How does a binder grip a surface that mixes charged side chains, an aromatic ring and exposed backbone? Charges and backbone groups give up water to enter an interface, so they need well-placed partners, while the ring needs nonpolar cover. That is the problem at this strand-and-loop site on adenosylmethionine decarboxylase from Chloroflexota. All structures and outcomes here are computed predictions, untested by experiment.

Target sequence: MHLVIDGHDCDTKILQNQKLITTFLEELPNKIGMSKLMSPKVNKYAAKNEEDWGISGFVIIAESHISVHTFPARKYINIDVFSCKNFNVKEIISEVKKYFKLKNVKYWKINRGINTISTNNSNQSLE

Starting nanobody: QVQLQESGGGLVQPGGSLRLSCAASGTSDSLDFMGWYRQAPGKERELVASIADDGNSAYAESVEGRFTISRDNVKNTLYLQMNSLKPEDTAMYYCRDLITKSWGQGTQVTVSS

Here is the predicted structure of the unmutated complex.
């Protein structure tokens, strides 16, 4: 299952908070019932233009990953949650909103897998 | 608010070098992302180089390979080493805090024979 999340009109101070992003990547795997394979890697990115600098991070979880990219000048964040296991989409969206104090969130759920045979072909609506 | 003061500008011949400095003061906030801008006569200010507090940096194509941005986090000082200077590098150079969007007063660089 692959959940892709866009946050808009974000608080720029939150998007610059490297400790917060690191804590999110440390804590979220456990909250979704998944084990980390590594400590999170979080880096600052200087850009060639004044709009695309920010913070990027990821953590590898068992056969999966979680990633975060912030763009403070654009007030924008994107988050990917990919897992071979099913997870509670509403719970993850709730946690993401709480960590980053997001109010304007769009998300998409994509079913993936080696033997994906599904009669339940629904997309999640925007929230 | 951060206060930014540039220095090190001057007159230099083509092919010469200058080192600009930007002293930051007046805040307890982190200077996480800093940049050097320049404004030539009749042109808009443009970003020349940017740097994060961990040393990660980026350059405009026109200066890449000739200019080096650096910082001293203990002294809260931003530097721009400018080598192989060309007449088109003639501009007022500004230091900027990309987070607070604060500007320095500028320092003039003139590349002329």
């Amino acid at each position: 299952m692959h959940l892709v999340i866009d946050g808009h009109d974000c608080d720029t101070k939150i998007l610059q908070n490297q400790k917060l992003i690191t804590t999110f990547l440390e804590e979220l795997p456990n909250k979704i019932g998944m084990s980390k394979l590594m400590s999170p890697k979080v880096n600052k990115y200087a850009a060639k233009n004044e709009e695309d600098w920010g913070i990027s991070g990821f953590v590898i979880i068992a056969e999966s990953h979680i990633s975060v990219h912030t763009f403070p000048a654009r007030k924008y964040i994107n988050i990917d949650v990919f897992s071979c296991k099913n997870f509670n989409v509403k719970e993850i969206i709730s946690e993401v909103k709480k960590y980053f104090k997001l109010k304007n969130v769009k998300y998409w759920k994509i079913n993936r897998g080696i033997n994906t045979i599904s009669t339940n072909n629904s997309n999640q609506s925007l929230e | 608010q951060v206060q930014l003061q540039e220095s090190g500008g001057g007159l230099v011949q083509p092919g010469g070098s200058l080192r600009l400095s930007c002293a930051a003061s007046g805040t307890s906030d982190s200077l996480d992302f800093m940049g050097w801008y320049r404004q030539a006569p009749g042109k808009e200010r443009e970003l020349v180089a940017s740097i994060a507090d961990d040393g990660n940096s980026a350059y405009a194509e026109s200066v890449e390979g000739r200019f080096t941005i650096s910082r001293d986090n203990v002294k809260n000082t931003l530097y721009l080493q400018m080598n192989s200077l060309k007449p088109e590098d003639t501009a007022m150079y500004y230091c900027r805090d990309l987070i607070t969007k604060s500007w320095g007063q500028g320092t003039q660089v003139t590349v002329s024979s």

Numbering runs sequentially along each chain, not by an antibody scheme, and every mutation is in the nanobody. Each candidate is built on and compared with the reference, the best design so far.

## Aromatic and charged swaps

What do Phe33 to Ile, Tyr59 to Arg and Ile99 to Arg do? They are predicted to be very damaging, leaving no reliable pose. In the reference, Phe33 in CDR1 and Ile99 in CDR3 both cover target Trp53, while Tyr59 only grazes target Lys48. Losing nonpolar cover may be the cause.

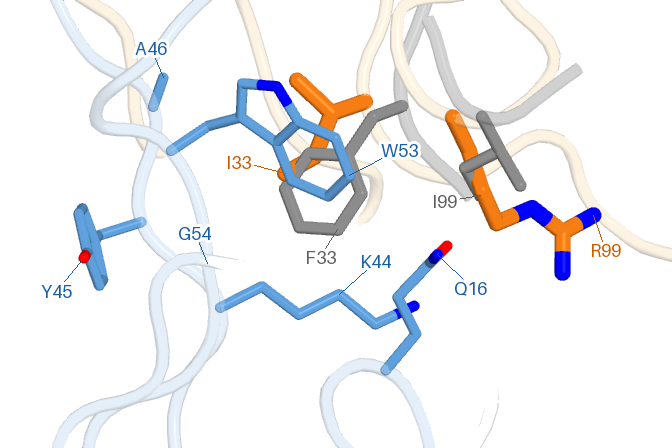
Phe33 to Ile and Ile99 to Arg near target Gln16, Lys44 and Trp53, with old side chains gray, new ones orange and target residues blue. In every panel, a dashed line is a polar contact in that particular model; the discussion ignores those that don't recur across predictions.

## An amide, a proline and a methionine

How do Asp32 to Asn, Ile51 to Pro and Ala58 to Met fare? The prediction is severely harmful, with no dependable placement. Asn cannot keep Asp32's salt bridge to target Lys44, proline may distort CDR2, and Met may crowd target Ala46, Ala47 and Lys48, where Ala58 nestles.

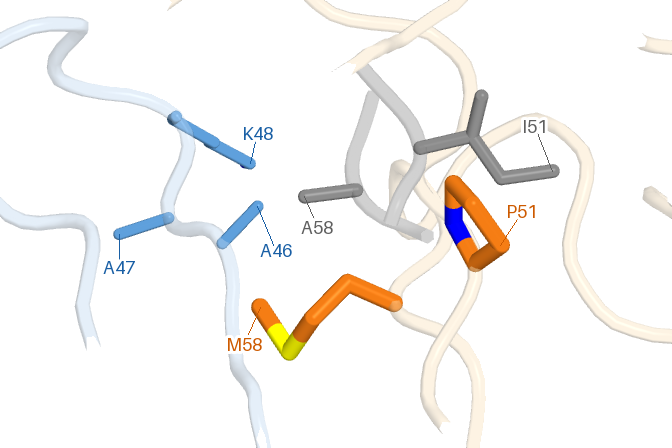
Ala58 to Met and Ile51 to Pro beside target Ala46, Ala47 and Lys48.

## Conservative changes

What about Asp54 to Asn, Ser57 to Ala and Leu98 to Ile? This candidate is predicted to be helpful and becomes the reference. Asn54 gains a hydrogen bond to the backbone of target Lys44, plausibly because an amide can donate one where a carboxylate cannot. Ala57 remains peripheral, Ile98 still meets target Trp53, and framework Tyr37 now packs against target Glu50.

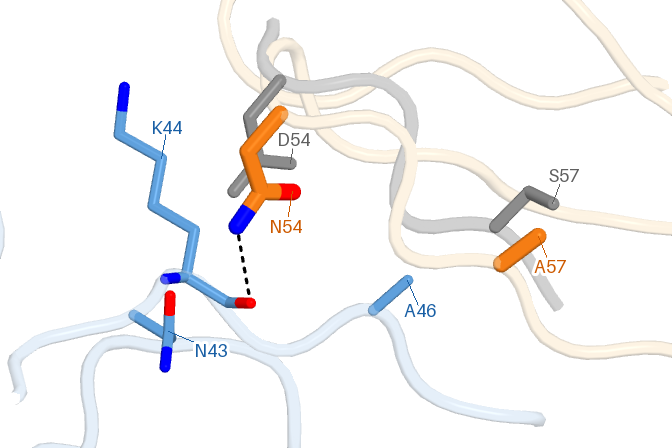
Asp54 to Asn and Ser57 to Ala near target Asn43, Lys44 and Ala46.

## A longer amide

Does Asn56 to Gln matter on its own? It is predicted to be highly damaging, and the pose becomes uncertain. Asn56 hydrogen-bonds to the backbone of target Ala46; an extra methylene may misplace the amide in this particular setting.

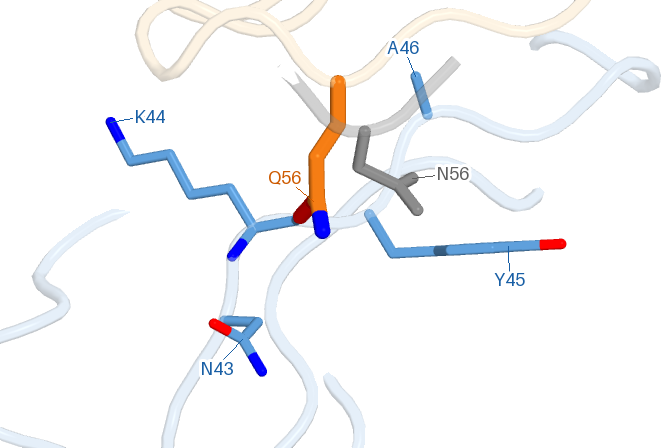
Asn56 to Gln alongside target Lys44, Tyr45 and Ala46.

## A larger ring

What does Phe33 to Trp bring? The mutation is predicted to be advantageous and is carried forward. Trp keeps the contacts with target Lys44, Trp53 and Gly54, reaches Ile55, and hydrogen-bonds to the Tyr45 backbone. Indole offers both a broader face and an NH donor, which appears to suit this mixed surface.

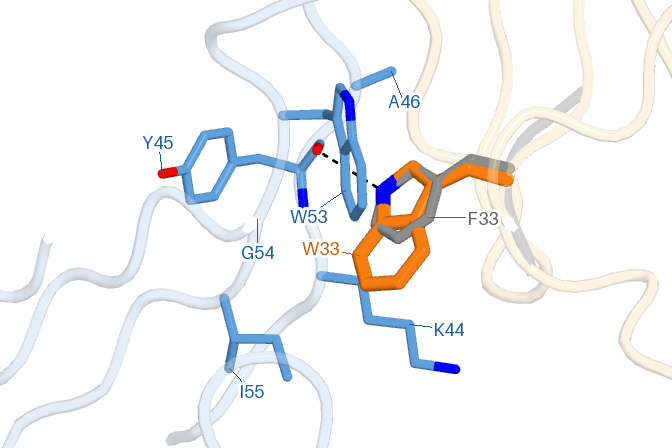
Phe33 to Trp among target Lys44, Tyr45, Trp53, Gly54 and Ile55.

## Two acids and CDR3

How do Asp32 to Asn, Asp53 to Glu and Ile99 to Tyr compare? They are predicted to be very harmful. Glu53 keeps the salt bridge to target Lys44 but loses packing, and Asn32 offers only a hydrogen bond. Tyr99 loses target Trp53, while Asn56 shifts its backbone bond from target Ala46 to Lys44.

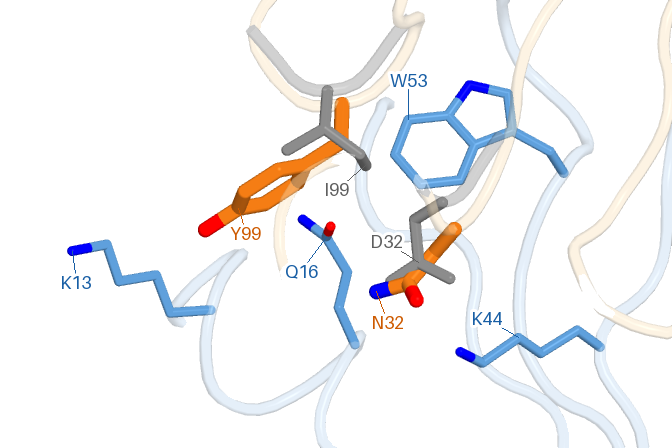
Ile99 to Tyr and Asp32 to Asn near target Gln16, Lys44 and Trp53.

## Moving a branch

What happens with Ile98 to Leu alone? It is predicted to be harmless, with no real gain, so the reference stays. Either isomer covers target Trp53, and losing Tyr37's packing against target Glu50 seems to cost little.

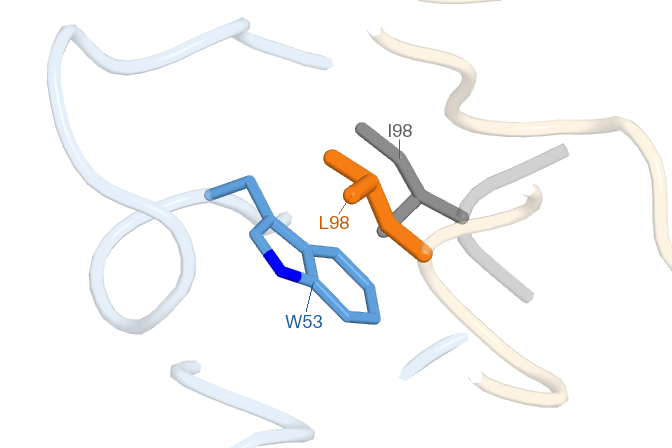
Ile98 to Leu against target Trp53.

## Small side chains

Where do Asp32 to Gly, Ser50 to Val and Asn56 to Ser lead? The set is predicted to be severely damaging, with no trustworthy pose. Gly removes a charge partner of target Lys44, Val lacks the hydroxyl Ser50 offers the backbone of target Ala47, and Ser56 may fall short of target Ala46.

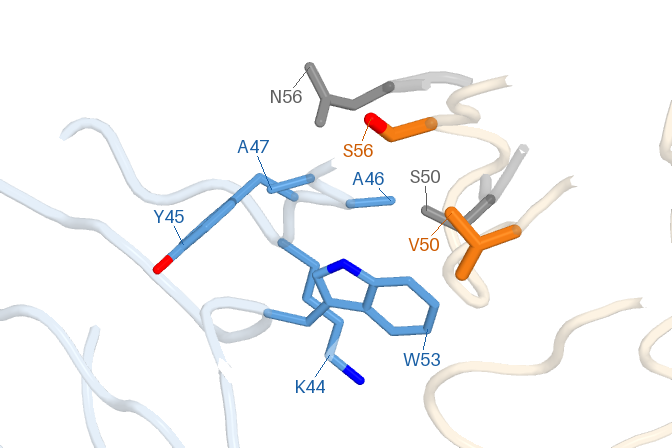
Asn56 to Ser and Ser50 to Val near target Tyr45, Ala46 and Ala47.

## Rearranging charges

What follows from Asp53 to Thr, Tyr59 to Leu and Arg96 to Lys? They are predicted to be tolerated, ranking level with the reference, which stays. Thr53 hydrogen-bonds to target Lys44 in place of a salt bridge, and Leu59 remains marginal. Lys96 forms a salt bridge with target Glu50, which Arg96 only grazes in this reference, so gain may offset loss.

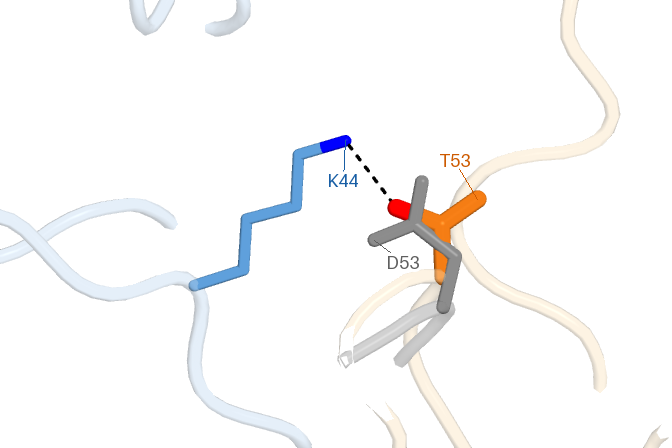
Asp53 to Thr beside target Lys44.

## A longer acid

How about Asp32 to Glu, Asn54 to Thr and Tyr59 to Ala? The combination is predicted to be harmful. Glu32 preserves the salt bridge to target Lys44, but Thr54 loses the bond to that residue's backbone, a plausible cost. Ala58 also slips off target Ala46.

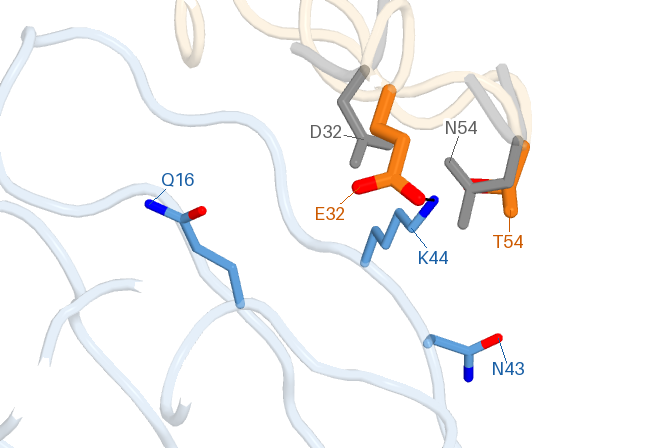
Asp32 to Glu and Asn54 to Thr near target Asn43 and Lys44.

## Added bulk

What is the effect of Asp32 to Tyr, Ser50 to Met and Asp53 to Glu? A very damaging one is predicted, with no settled pose. Both acids flanking target Lys44 change, and Met replaces a small hydroxyl bonded to the backbone of target Ala47. Crowding and lost polar pairing are both possible causes.

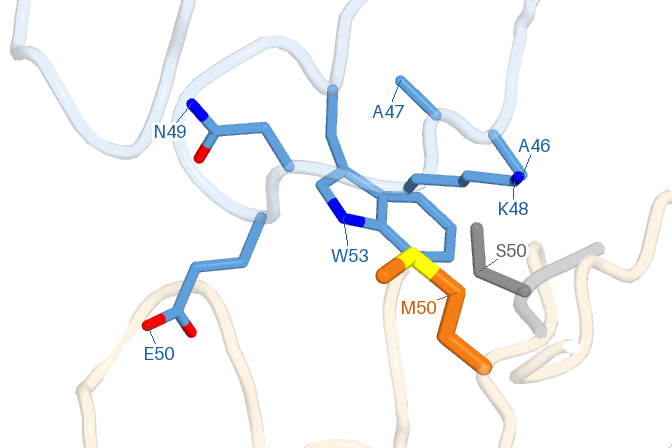
Ser50 to Met beside target Ala47, Asn49, Glu50 and Trp53.

## CDR2 and CDR3 together

What do Asn56 to Gln, Ile98 to Leu and Ile99 to Gly do together? They are predicted to be helpful, giving a new reference. Gln56 keeps the backbone bond to target Ala46 and adds packing there, and Asp32 now also packs against target Lys44. Leu98 still covers target Trp53, though Gly99 gives up most contact with it and Gln16. Gln56 fared badly before Trp33 arrived, so its value seems to depend on the surrounding residues.

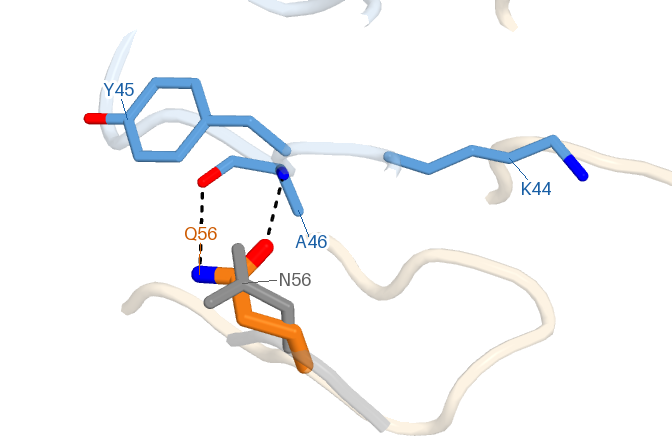
Asn56 to Gln alongside target Lys44, Tyr45 and Ala46.

## Reworking CDR2

How do Ile51 to Ser, Asn54 to Glu and Gln56 to Trp turn out? They are predicted to be harmful. Trp56 retains Gln's contacts, and Ala52 gains packing against target Tyr45 and Ala46. However, Glu54 loses the backbone bond to target Lys44, and Asp32 loses its packing there, which may outweigh the gains.

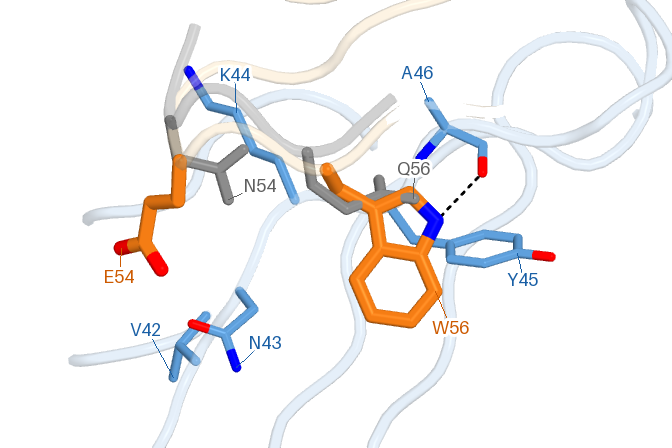
Gln56 to Trp and Asn54 to Glu along target Asn43, Lys44, Tyr45 and Ala46.

## A ring, a base and an amide

What comes of Asp53 to Tyr, Ala58 to Lys and Gly99 to Asn? Very harmful is the prediction, and no reliable pose emerges. Tyr removes a salt bridge to target Lys44, though the Thr53 candidate tolerates that loss. Bulk may matter more, as may placing Lys58 beside the like-charged target Lys48.

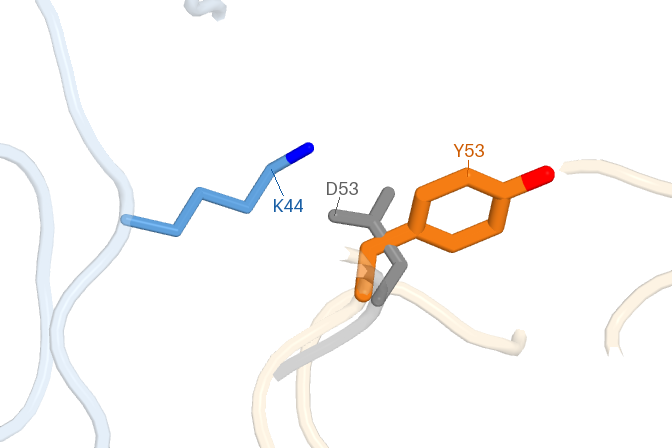
Asp53 to Tyr near target Lys44, overlaid on the reference's pose.

## Trading acid and amide

Does it matter if Asp32 to Asn, Asn54 to Asp and Tyr59 to Leu are combined? They are predicted to be highly damaging. Although net charge is unchanged, Asn32 loses the salt bridge to target Lys44 and Asp54 loses the backbone bond. Gln56 also lets go of target Ala46. Where the charge sits appears to count.

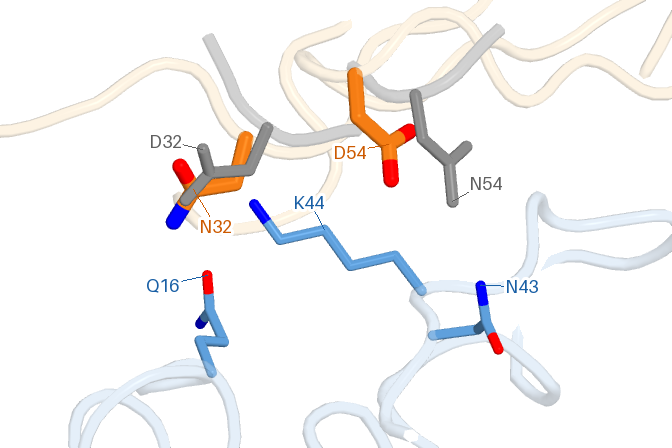
Asp32 to Asn and Asn54 to Asp near target Gln16, Asn43 and Lys44.

## Redistributing nonpolar contact

How do Trp33 to Phe, Gln56 to Asp and Gly99 to Ile perform? The candidate is predicted to be severely harmful. Phe33 loses target Gln16, Ile55 and the Tyr45 backbone bond, while Asp56 keeps its bond to target Ala46 but not the packing. Ile99 regains target Gln16 and Trp53, apparently without compensating.

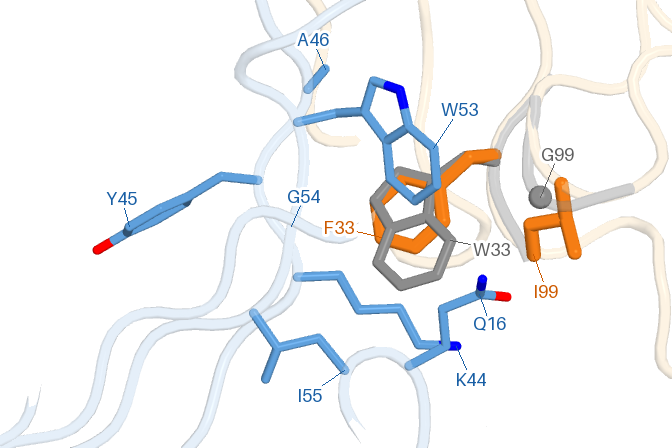
Trp33 to Phe and Gly99 to Ile near target Gln16, Tyr45, Trp53 and Ile55.

## The end of CDR2

What about Ala57 to Asp, Ala58 to Pro and Tyr59 to Asn? These are predicted to be very damaging, leaving the placement uncertain. Of the original residues, only Ala58 makes close contact, with target Ala47 and Lys48. Proline removes its backbone NH and may distort this stretch.

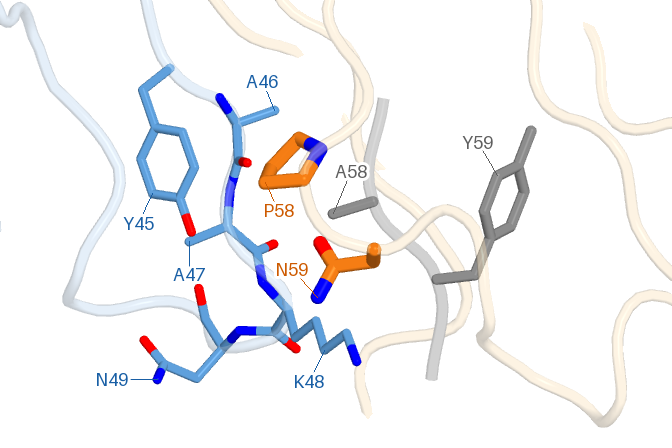
Ala58 to Pro and Tyr59 to Asn near target Ala46, Ala47 and Lys48, overlaid on the reference's pose.

## Two rings and a hydroxyl

What results from Trp33 to Phe, Gln56 to His and Ala58 to Ser? The trio is predicted to be harmful. Ser58 gains a backbone bond to target Ala46, but His56 loses its own. Phe33 again gives up target Gln16, Ile55 and the Tyr45 backbone bond, probably contributing to the decline.

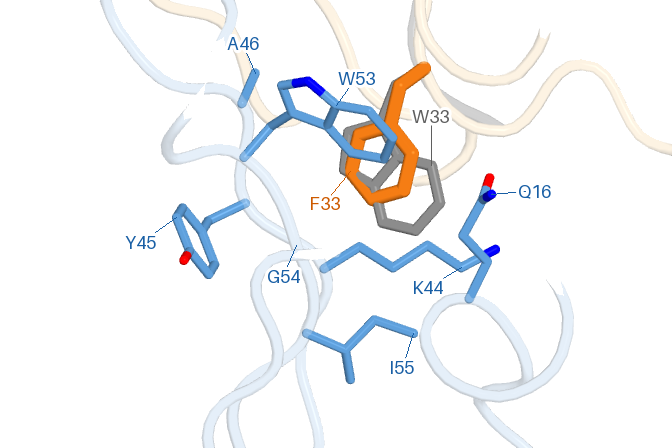
Trp33 to Phe among target Gln16, Tyr45, Trp53 and Ile55.

## What the target wants

The best design is the reference that introduces Gly99. Relative to the start it carries Trp33, Asn54, Gln56, Ala57 and Gly99, and it is predicted to be far better, with a confidently modelled interface.

Final nanobody: QVQLQESGGGLVQPGGSLRLSCAASGTSDSLDWMGWYRQAPGKERELVASIADNGQAAYAESVEGRFTISRDNVKNTLYLQMNSLKPEDTAMYYCRDLGTKSWGQGTQVTVSS

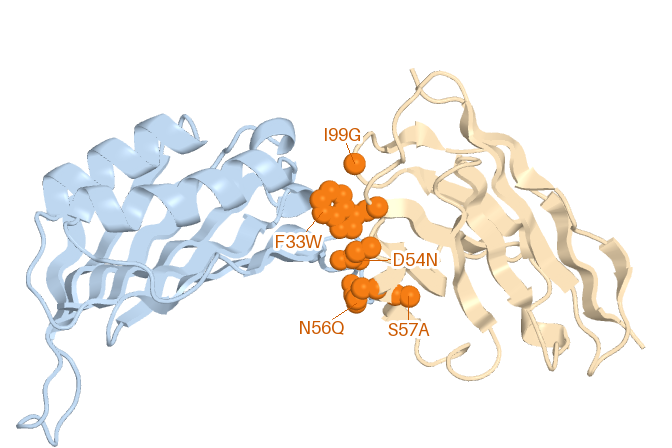
The final complex, with the target pale blue, the nanobody pale orange and side chains that differ from the start as orange spheres.

The predictions favor Trp33 at the center, the only gain shown by a lone mutation, with Leu or Ile at 98 helping to cover target Trp53. They favor Asp32 against target Lys44, supported by Asp53, where Thr appears acceptable. Along the target's exposed backbone they favor hydrogen-bonding side chains: Asn54 for Lys44, Ser50 for Ala47 and, in the final context, Gln56 for Ala46. Target Glu50 is met by Tyr37 and a basic residue at 96, and position 99 can be as small as Gly.

They argue against removing the charge at 32, shrinking Trp33, replacing Asn54, putting larger nonpolar groups at 50, or placing long side chains or proline at 58. These warnings come largely from combined mutations, so blame for any one remains an inference.